# Designing a nanobody against a transglutaminase-like domain

The target is a transglutaminase-like domain-containing protein from Chromatiaceae.

Target sequence: MRLLLAAEPLIEVDSEQIQHIAMLLKEANPMATASAINDWVSNHLQYSGYRRNAIGALAALNHRQGDCTEFAHLFIALARAADLPARTMAGYVLGPTQRPSAAGLHNWAEVLVHARWLIADPQHRLLGDGDGRYLATRRLGVVPEAPWPSEAVRFWVEGDGVSVRMR

Starting nanobody, numbered sequentially rather than by an antibody scheme: EVQLVESGGGLVQTGDSLRLSCAASGSWSYYKRLAWFRQAPGKQRELVARVTSSGSINYADFAKVRFTISRDTAKQTVYLQMSSLRPEDTAVYYCAVAAGTDFYWGQGTQVTVSS

Predicted starting complex, target first:
């Protein structure tokens, strides 16, 4: 759990700017804090199109733009600085067809609130259960085992195909 | 555009009290999150006290007993009442607000507590 509160490459939790913003956004309870951070990041950053190389939370903060990775990293940096465990997720956001496609490839955050891993996707202005549309393929960055349930759908390959299961 | 101006700092003795003020330009209706931070020499700025969006007040552990944050909406001013000051309270004190997508600091006011 401590590792999900710590700085890591491109998630500059210890930056003075990140710390100060997080402290001002922090609320009396974890859900309100996560919501404040998600809304703030959603309104602070503009989507800049796909980036081959991530630039990190602090650069995204200063440039006011990024792709899905920068939105997720800035959320995670602020959440960790506000004492909310958070982690980077990669996978698909399903469209109306409910089928994964290359167009649905996405990075987002998960944040631990009241013993549950919620989906935090500030690019899409979403915090919560994701309506079953988030299909996680892997965790990125530091990934200690965490016992708490997650709202993202997980899957594995089974037999000839892919099976999807709610956790 | 928000401008914040802190005042009330100075040189005082251990055990003294000071009241810091922070005046803000613009409309206070945007300023739902207000805070005092401080920065001692060679250290990062640290939270002293804050008012959350719901109006709840939180204090850093070192401030819980000795410091009180308050505000006067009519004067658009936030205060930090500091009592029983100690040499370790020596710092530049900053007022901060989060308004919309922007984050604003004042210029800071120096508090020096001699032993």
């Amino acid at each position: 759990m401590r590792l999900l509160l710590a700085a890591e490459p491109l998630i500059e939790v210890d930056s003075e700017q990140i710390q100060h913003i997080a402290m001002l956004l922090k609320e009396a309870n974890p859900m309100a804090t996560a919501s404040a951070i998600n809304d703030w990041v959603s309104n602070h950053l503009q989507y800049s199109g796909y980036r081959r190389n991530a630039i990190g939370a602090l650069a995204a903060l200063n440039h006011r733009q990024g792709d899905c990775t920068e939105f997720a990293h800035l959320f995670i940096a602020l959440a960790r600085a506000a004492d909310l465990p958070a982690r980077t997720m990669a996978g698909y956001v399903l469209g109306p067809t409910q089928r994964p496609s290359a167009a649905g490839l996405h990075n987002w955050a998960e944040v631990l609130v009241h013993a549950r891993w919620l989906i935090a996707d500030p690019q899409h202005r979403l915090l919560g259960d994701g309506d079953g549309r988030y299909l996680a393929t892997r965790r990125l960055g530091v990934v200690p085992e965490a016992p708490w349930p997650s709202e993202a759908v997980r899957f594995w390959v089974e037999g000839d195909g892919v099976s999807v299961r709610m956790r | 555009e928000v401008q914040l101006v802190e005042s009330g700092g100075g040189l005082v003795q251990t055990g003294d009290s000071l009241r810091l003020s922070c005046a803000a330009s613009g409309s206070w209706s945007y300023y739902k999150r207000l805070a005092w931070f401080r920065q001692a020499p060679g250290k990062q700025r640290e939270l002293v006290a804050r008012v959350t969006s719901s109006g709840s007040i939180n204090y850093a552990d070192f401030a819980k007993v000795r410091f009180t944050i308050s505000r006067d909406t009519a004067k658009q001013t936030v205060y930090l009442q500091m009592s029983s000051l100690r040499p370790e309270d020596t710092a530049v004190y900053y007022c901060a607000v989060a308004a919309g997508t922007d984050f604003y600091w004042g210029q800071g006011t120096q508090v020096t507590v001699s032993s």

All structures and binding effects described here are computed, and none has been tested by experiment.

## The binder's CDR2 and CDR3

The first candidate combines R50E and S53T in CDR2 with D102F in CDR3, and predicted binding is reduced. Neither it nor the starting nanobody docks convincingly, so contacts cannot explain the difference. The starting design remains the current lead.

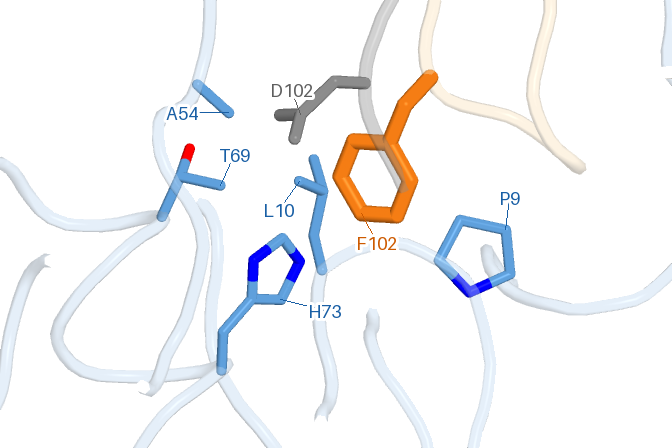
D102F near target P9, L10, A54, T69 and H73, with the old binder laid onto the new pose, the old side chain gray, the new one orange and target residues blue. Here and below, any dashes link polar atoms that lie close in one sampled model; the text goes by what most predictions agree on, which may be fewer bonds.

With D102Q alone, predicted binding is again reduced. The substitution removes a negative charge from CDR3, but the placement is still too uncertain to say why that matters.

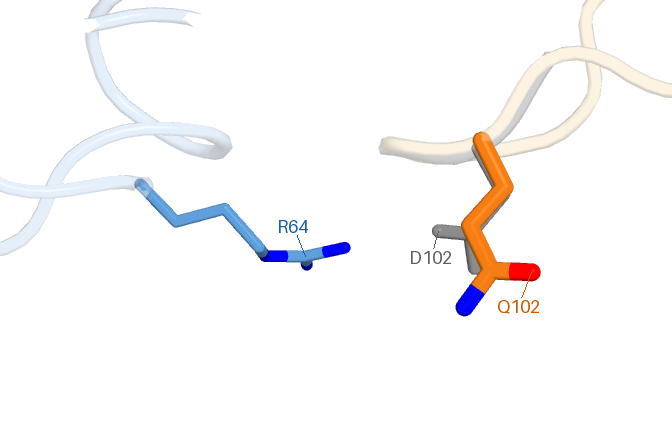
D102Q with target R64.

Next comes R50L, and predicted binding is greatly improved. The nanobody now settles into a defined position, with its L50 against target L24 at the end of a helix. Beside it, R33 of CDR1 hydrogen-bonds to the target backbone at L24, L25 and K26, lies against L25 and forms a salt bridge with E27. I suspect that two neighbouring arginines crowded or repelled each other, and removing one lets the other engage. This becomes the current lead.

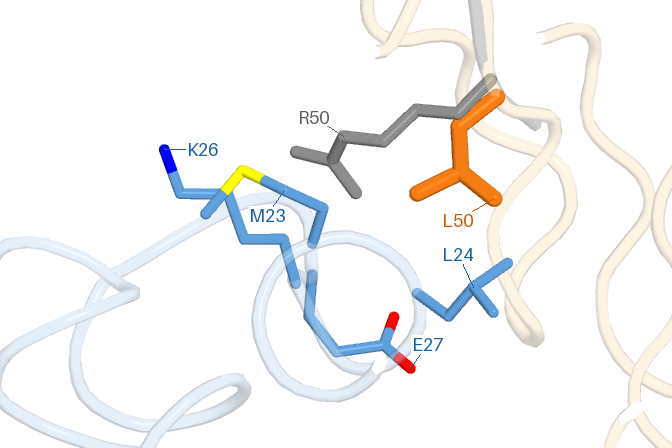
R50L with target M23, L24, K26 and E27.

For S54Y/G100E/F103L, the modelled interface deteriorates sharply, leaving no reliable placement. In the lead, binder S54 and G100 only graze target E27 and W40, respectively, while F103 rests on I21, L24 and W40. Added bulk, added charge or the lost ring could each be responsible.

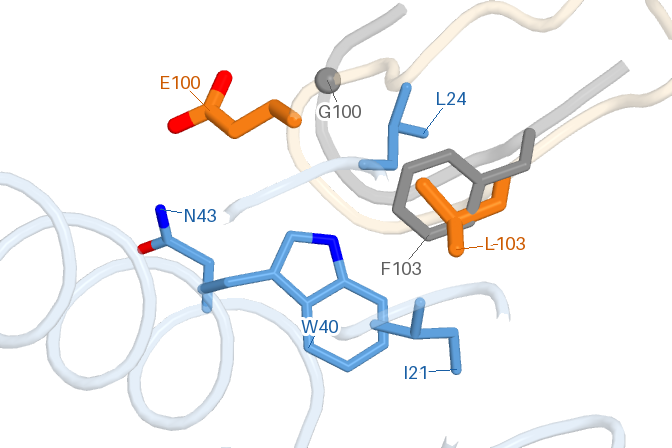
F103L and G100E with target I21, L24, W40 and N43.

The pair S53Y/D102T leaves predicted binding much reduced. Binder S53 hydrogen-bonded to target E27, and the tyrosine keeps a backbone hydrogen bond there. D102 formed a salt bridge with target R64, whereas threonine finds no lasting partner. The lost charge pair is a plausible cause, although the tyrosine may contribute.

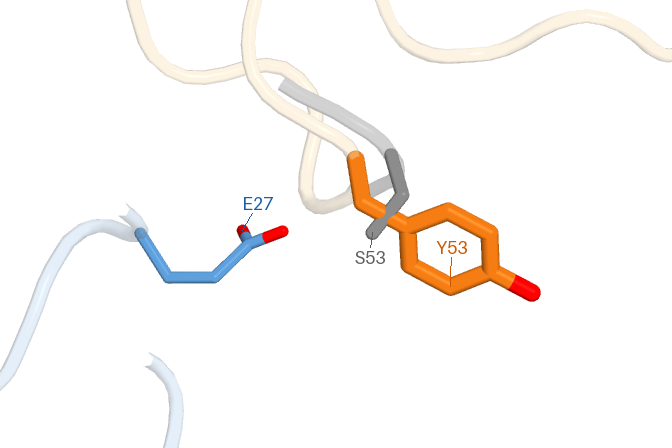
S53Y with target E27.

## Around the target's L24 to E27 segment

When R33Y is made in CDR1, predicted binding is greatly reduced. The binder gives up the arginine that held both the target backbone and E27, and no longer has a well-defined position. Tyrosine has neither the charge nor the multiple hydrogen-bond donors of a guanidinium group, which probably explains the loss.

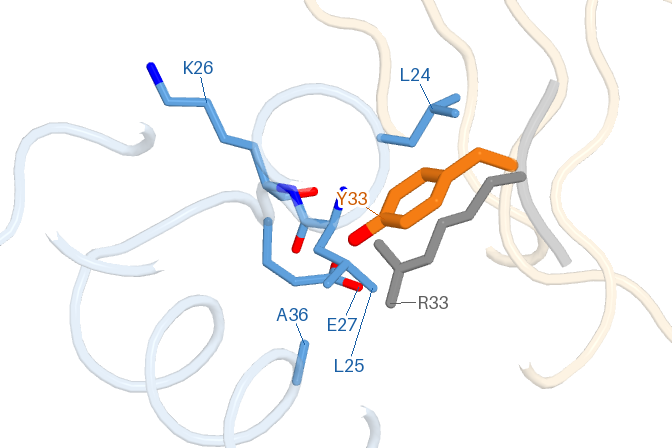
R33Y with target L24, L25, K26, E27 and A36, the variant laid onto the earlier design's pose.

With N58R in CDR2, the modelled interface deteriorates badly and the docking becomes uncertain. The binder's asparagine only brushed target K26 and E27, so the old contacts do little to explain so large an effect.

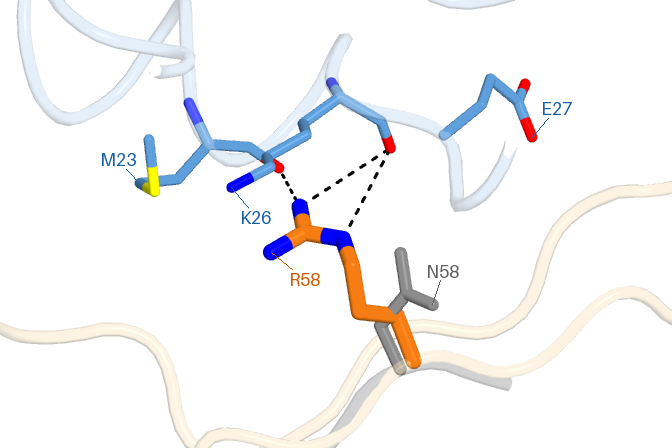
N58R with target M23, K26 and E27.

The candidate carrying A98M in CDR3 shows improved predicted binding. Alanine made no consistent contact, while methionine reaches target L25 and W40, apparently filling a hydrophobic space between the loop and a second helix. Binder L47 also comes against target M23 and T101 gains a hydrogen bond to H44, although R33 loses its bond to the L25 backbone. M98 joins L50 in the current lead.

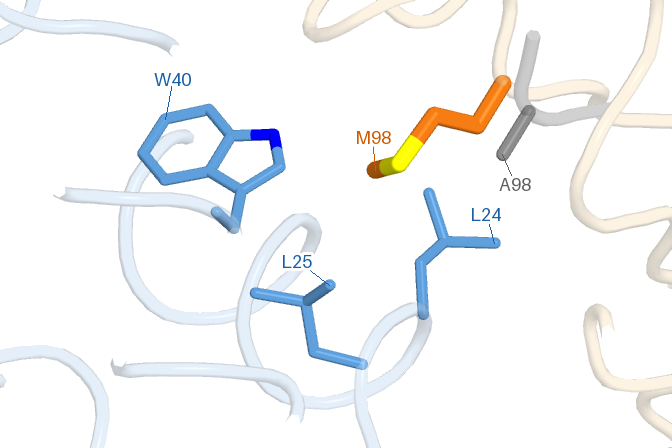
A98M with target L24, L25 and W40.

R33Y is tried again on this background, and predicted binding is greatly reduced. This time the complex can be read. The tyrosine lies against target L24 and L25, but the backbone hydrogen bonds and the E27 salt bridge are gone. Binder T101 also loses its backbone bond to target W40, and F103 shifts from I21 toward H20. Nonpolar contact seems a poor exchange for those polar interactions.

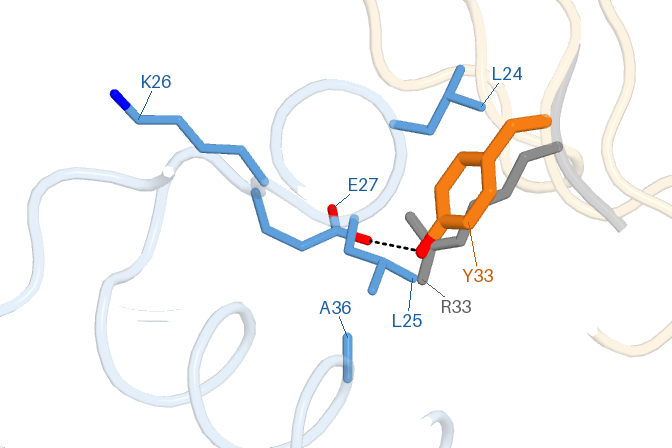
R33Y with target L24, L25, K26, E27 and A36.

With R33Y/L50R, the modelled interface improves. Binder Y33 again covers target L24 and L25, but R50 takes over the polar work of R33, bonding to the L24 and K26 backbone and pairing with E27 while still touching L24. Binder S56 gains a hydrogen bond to E27 as T52 loses contact with it.

This candidate differs from the previous one only at position 50, so the restored arginine accounts for the rescue. The site seems to want a single arginine, from either 33 or 50, since designs with both or neither fare poorly. The current lead now carries Y33, R50 and M98.

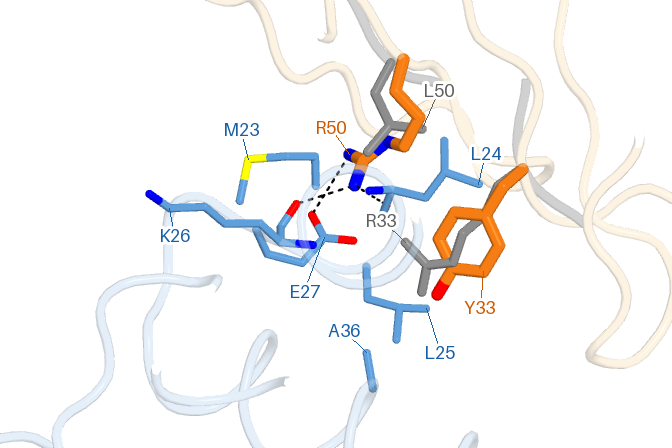
R33Y and L50R with target M23, L24, L25, K26, E27 and A36.

After R50H, predicted binding is reduced. Histidine preserves the backbone hydrogen bonds and the L24 contact but forms no salt bridge with target E27. Binder S56 also lets go of E27, and framework residues F37 and R45 lose, respectively, a contact with target L24 and a backbone bond to H20. Arginine's charge and reach therefore appear to matter beyond its backbone bonds.

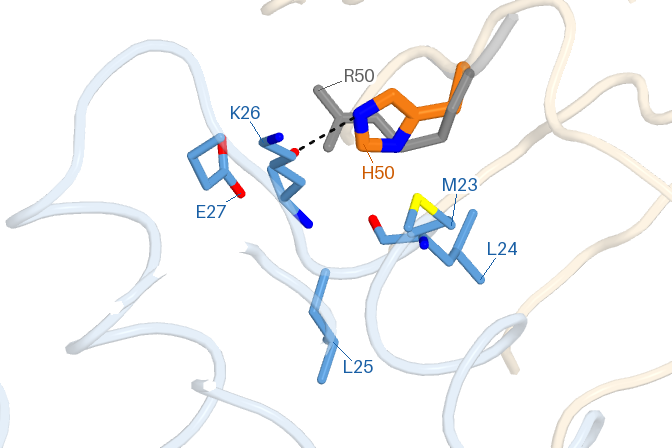
R50H with target M23, L24, L25, K26 and E27.

S56A leaves predicted binding essentially unchanged. The binder's hydrogen bond to target E27 dwindles to a glancing contact, and framework Q44 leaves target E16. The serine bond looks dispensable, perhaps because R50 already pairs with E27. The lead keeps S56.

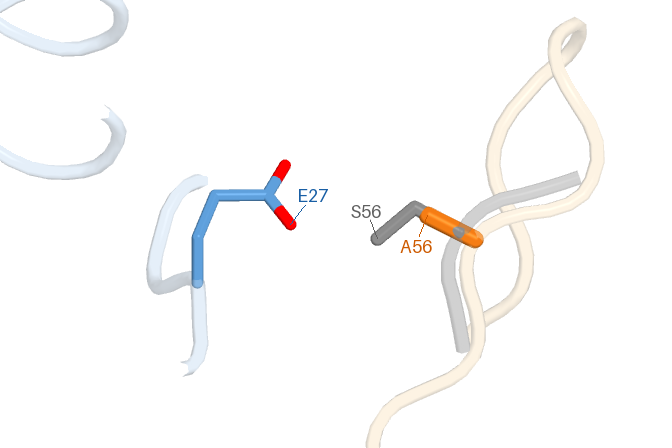
S56A with target E27.

## The target helices and their margins

For R50P/T101S/D102Y, predicted binding is greatly reduced, and no dependable complex emerges. Binder R50 held the target segment around E27, and D102 paired with R64. T101 sat against W40, N43 and H44, hydrogen-bonding to W40 through the backbone and also to H44. Proline cannot supply arginine's interactions, serine lacks threonine's methyl group and tyrosine lacks aspartate's charge, but their separate costs are unknown.

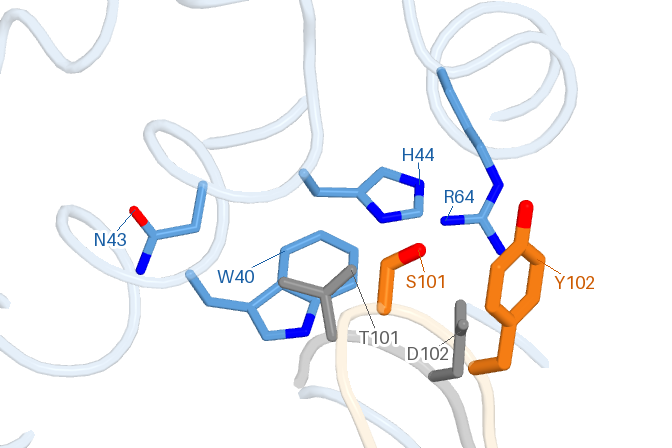
T101S and D102Y with target W40, N43, H44 and R64, the variant laid onto the earlier design's pose.

With F103P in CDR3, the modelled interface deteriorates. Phenylalanine covered target H20, I21 and L24, while proline only skims the latter two. Binder F37 and R45 also lose interactions with H20. Proline is probably too short for this surface and may distort the loop.

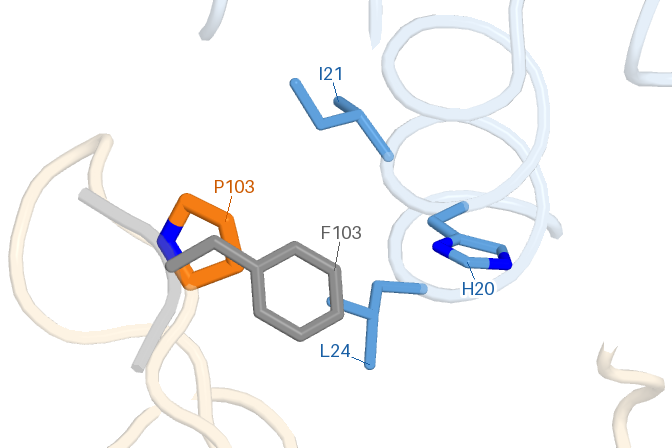
F103P with target H20, I21 and L24.

The combination N58R/G100R/F103L gives improved predicted binding. Binder N58 scarcely met target M23 and K26, whereas R58 hydrogen-bonds to the backbone of both and lies along K26, despite their like charges. L103 keeps only the L24 contact of phenylalanine, but M98 now reaches I21. Like the glycine before it, R100 has no stable target partner.

The new backbone bonds are an attractive explanation, yet N58R alone was strongly unfavorable in an earlier lead, so its value seems to depend on context. None of the substitutions can be credited separately, and all are carried forward.

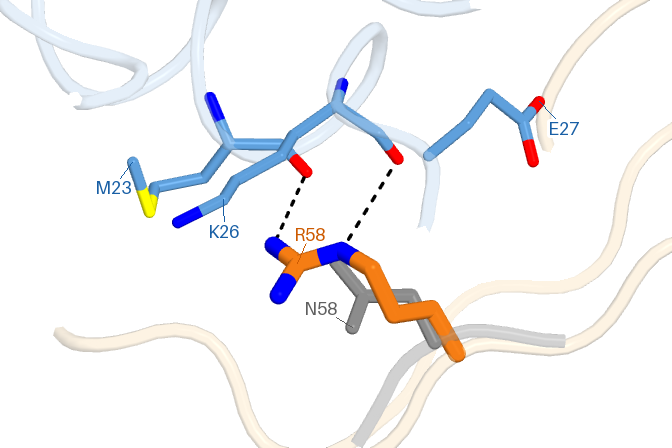
N58R with target M23, K26 and E27.

## What the target wants

That candidate is the best overall, with a confidently modelled interface and predicted binding far above the start. It differs from the starting nanobody by R33Y/N58R/A98M/G100R/F103L.

Final sequence: EVQLVESGGGLVQTGDSLRLSCAASGSWSYYKYLAWFRQAPGKQRELVARVTSSGSIRYADFAKVRFTISRDTAKQTVYLQMSSLRPEDTAVYYCAVMARTDLYWGQGTQVTVSS

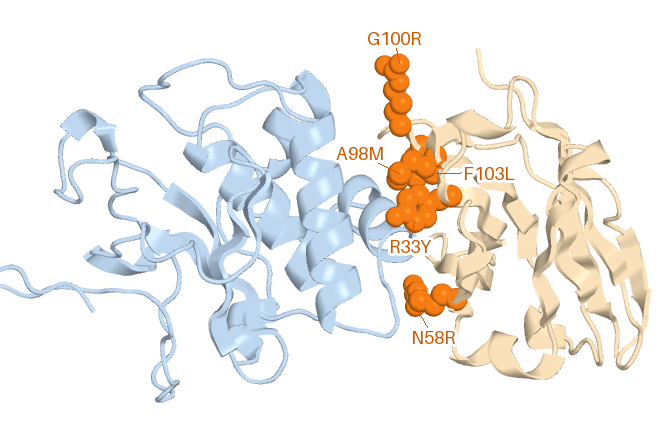
The whole final complex, with the target pale blue, the binder pale orange and side chains that differ from the start as orange spheres.

The predictions favor one arginine that bonds to the target backbone at L24 and K26 and pairs with E27. It works best here from binder position 50, with tyrosine at 33 covering target L24 and L25. In this setting R58 can extend the backbone bonding, while S56 is optional.

Beside that polar site, the models favor hydrophobic cover for target I21, L24 and W40, supplied by methionine at binder 98, with leucine or phenylalanine at 103 also meeting L24. Framework F37, R45, L47 and W105 line the target helix around H20 to L24. Binder T101 against target W40, N43 and H44, and acidic D102 opposite R64, look worth keeping, though neither contribution is cleanly isolated.

The predictions disfavor arginine at both binder positions 33 and 50 or at neither, proline at 103, and loss of the acid at 102. They also caution against assuming that a substitution behaves the same way once its neighbours change.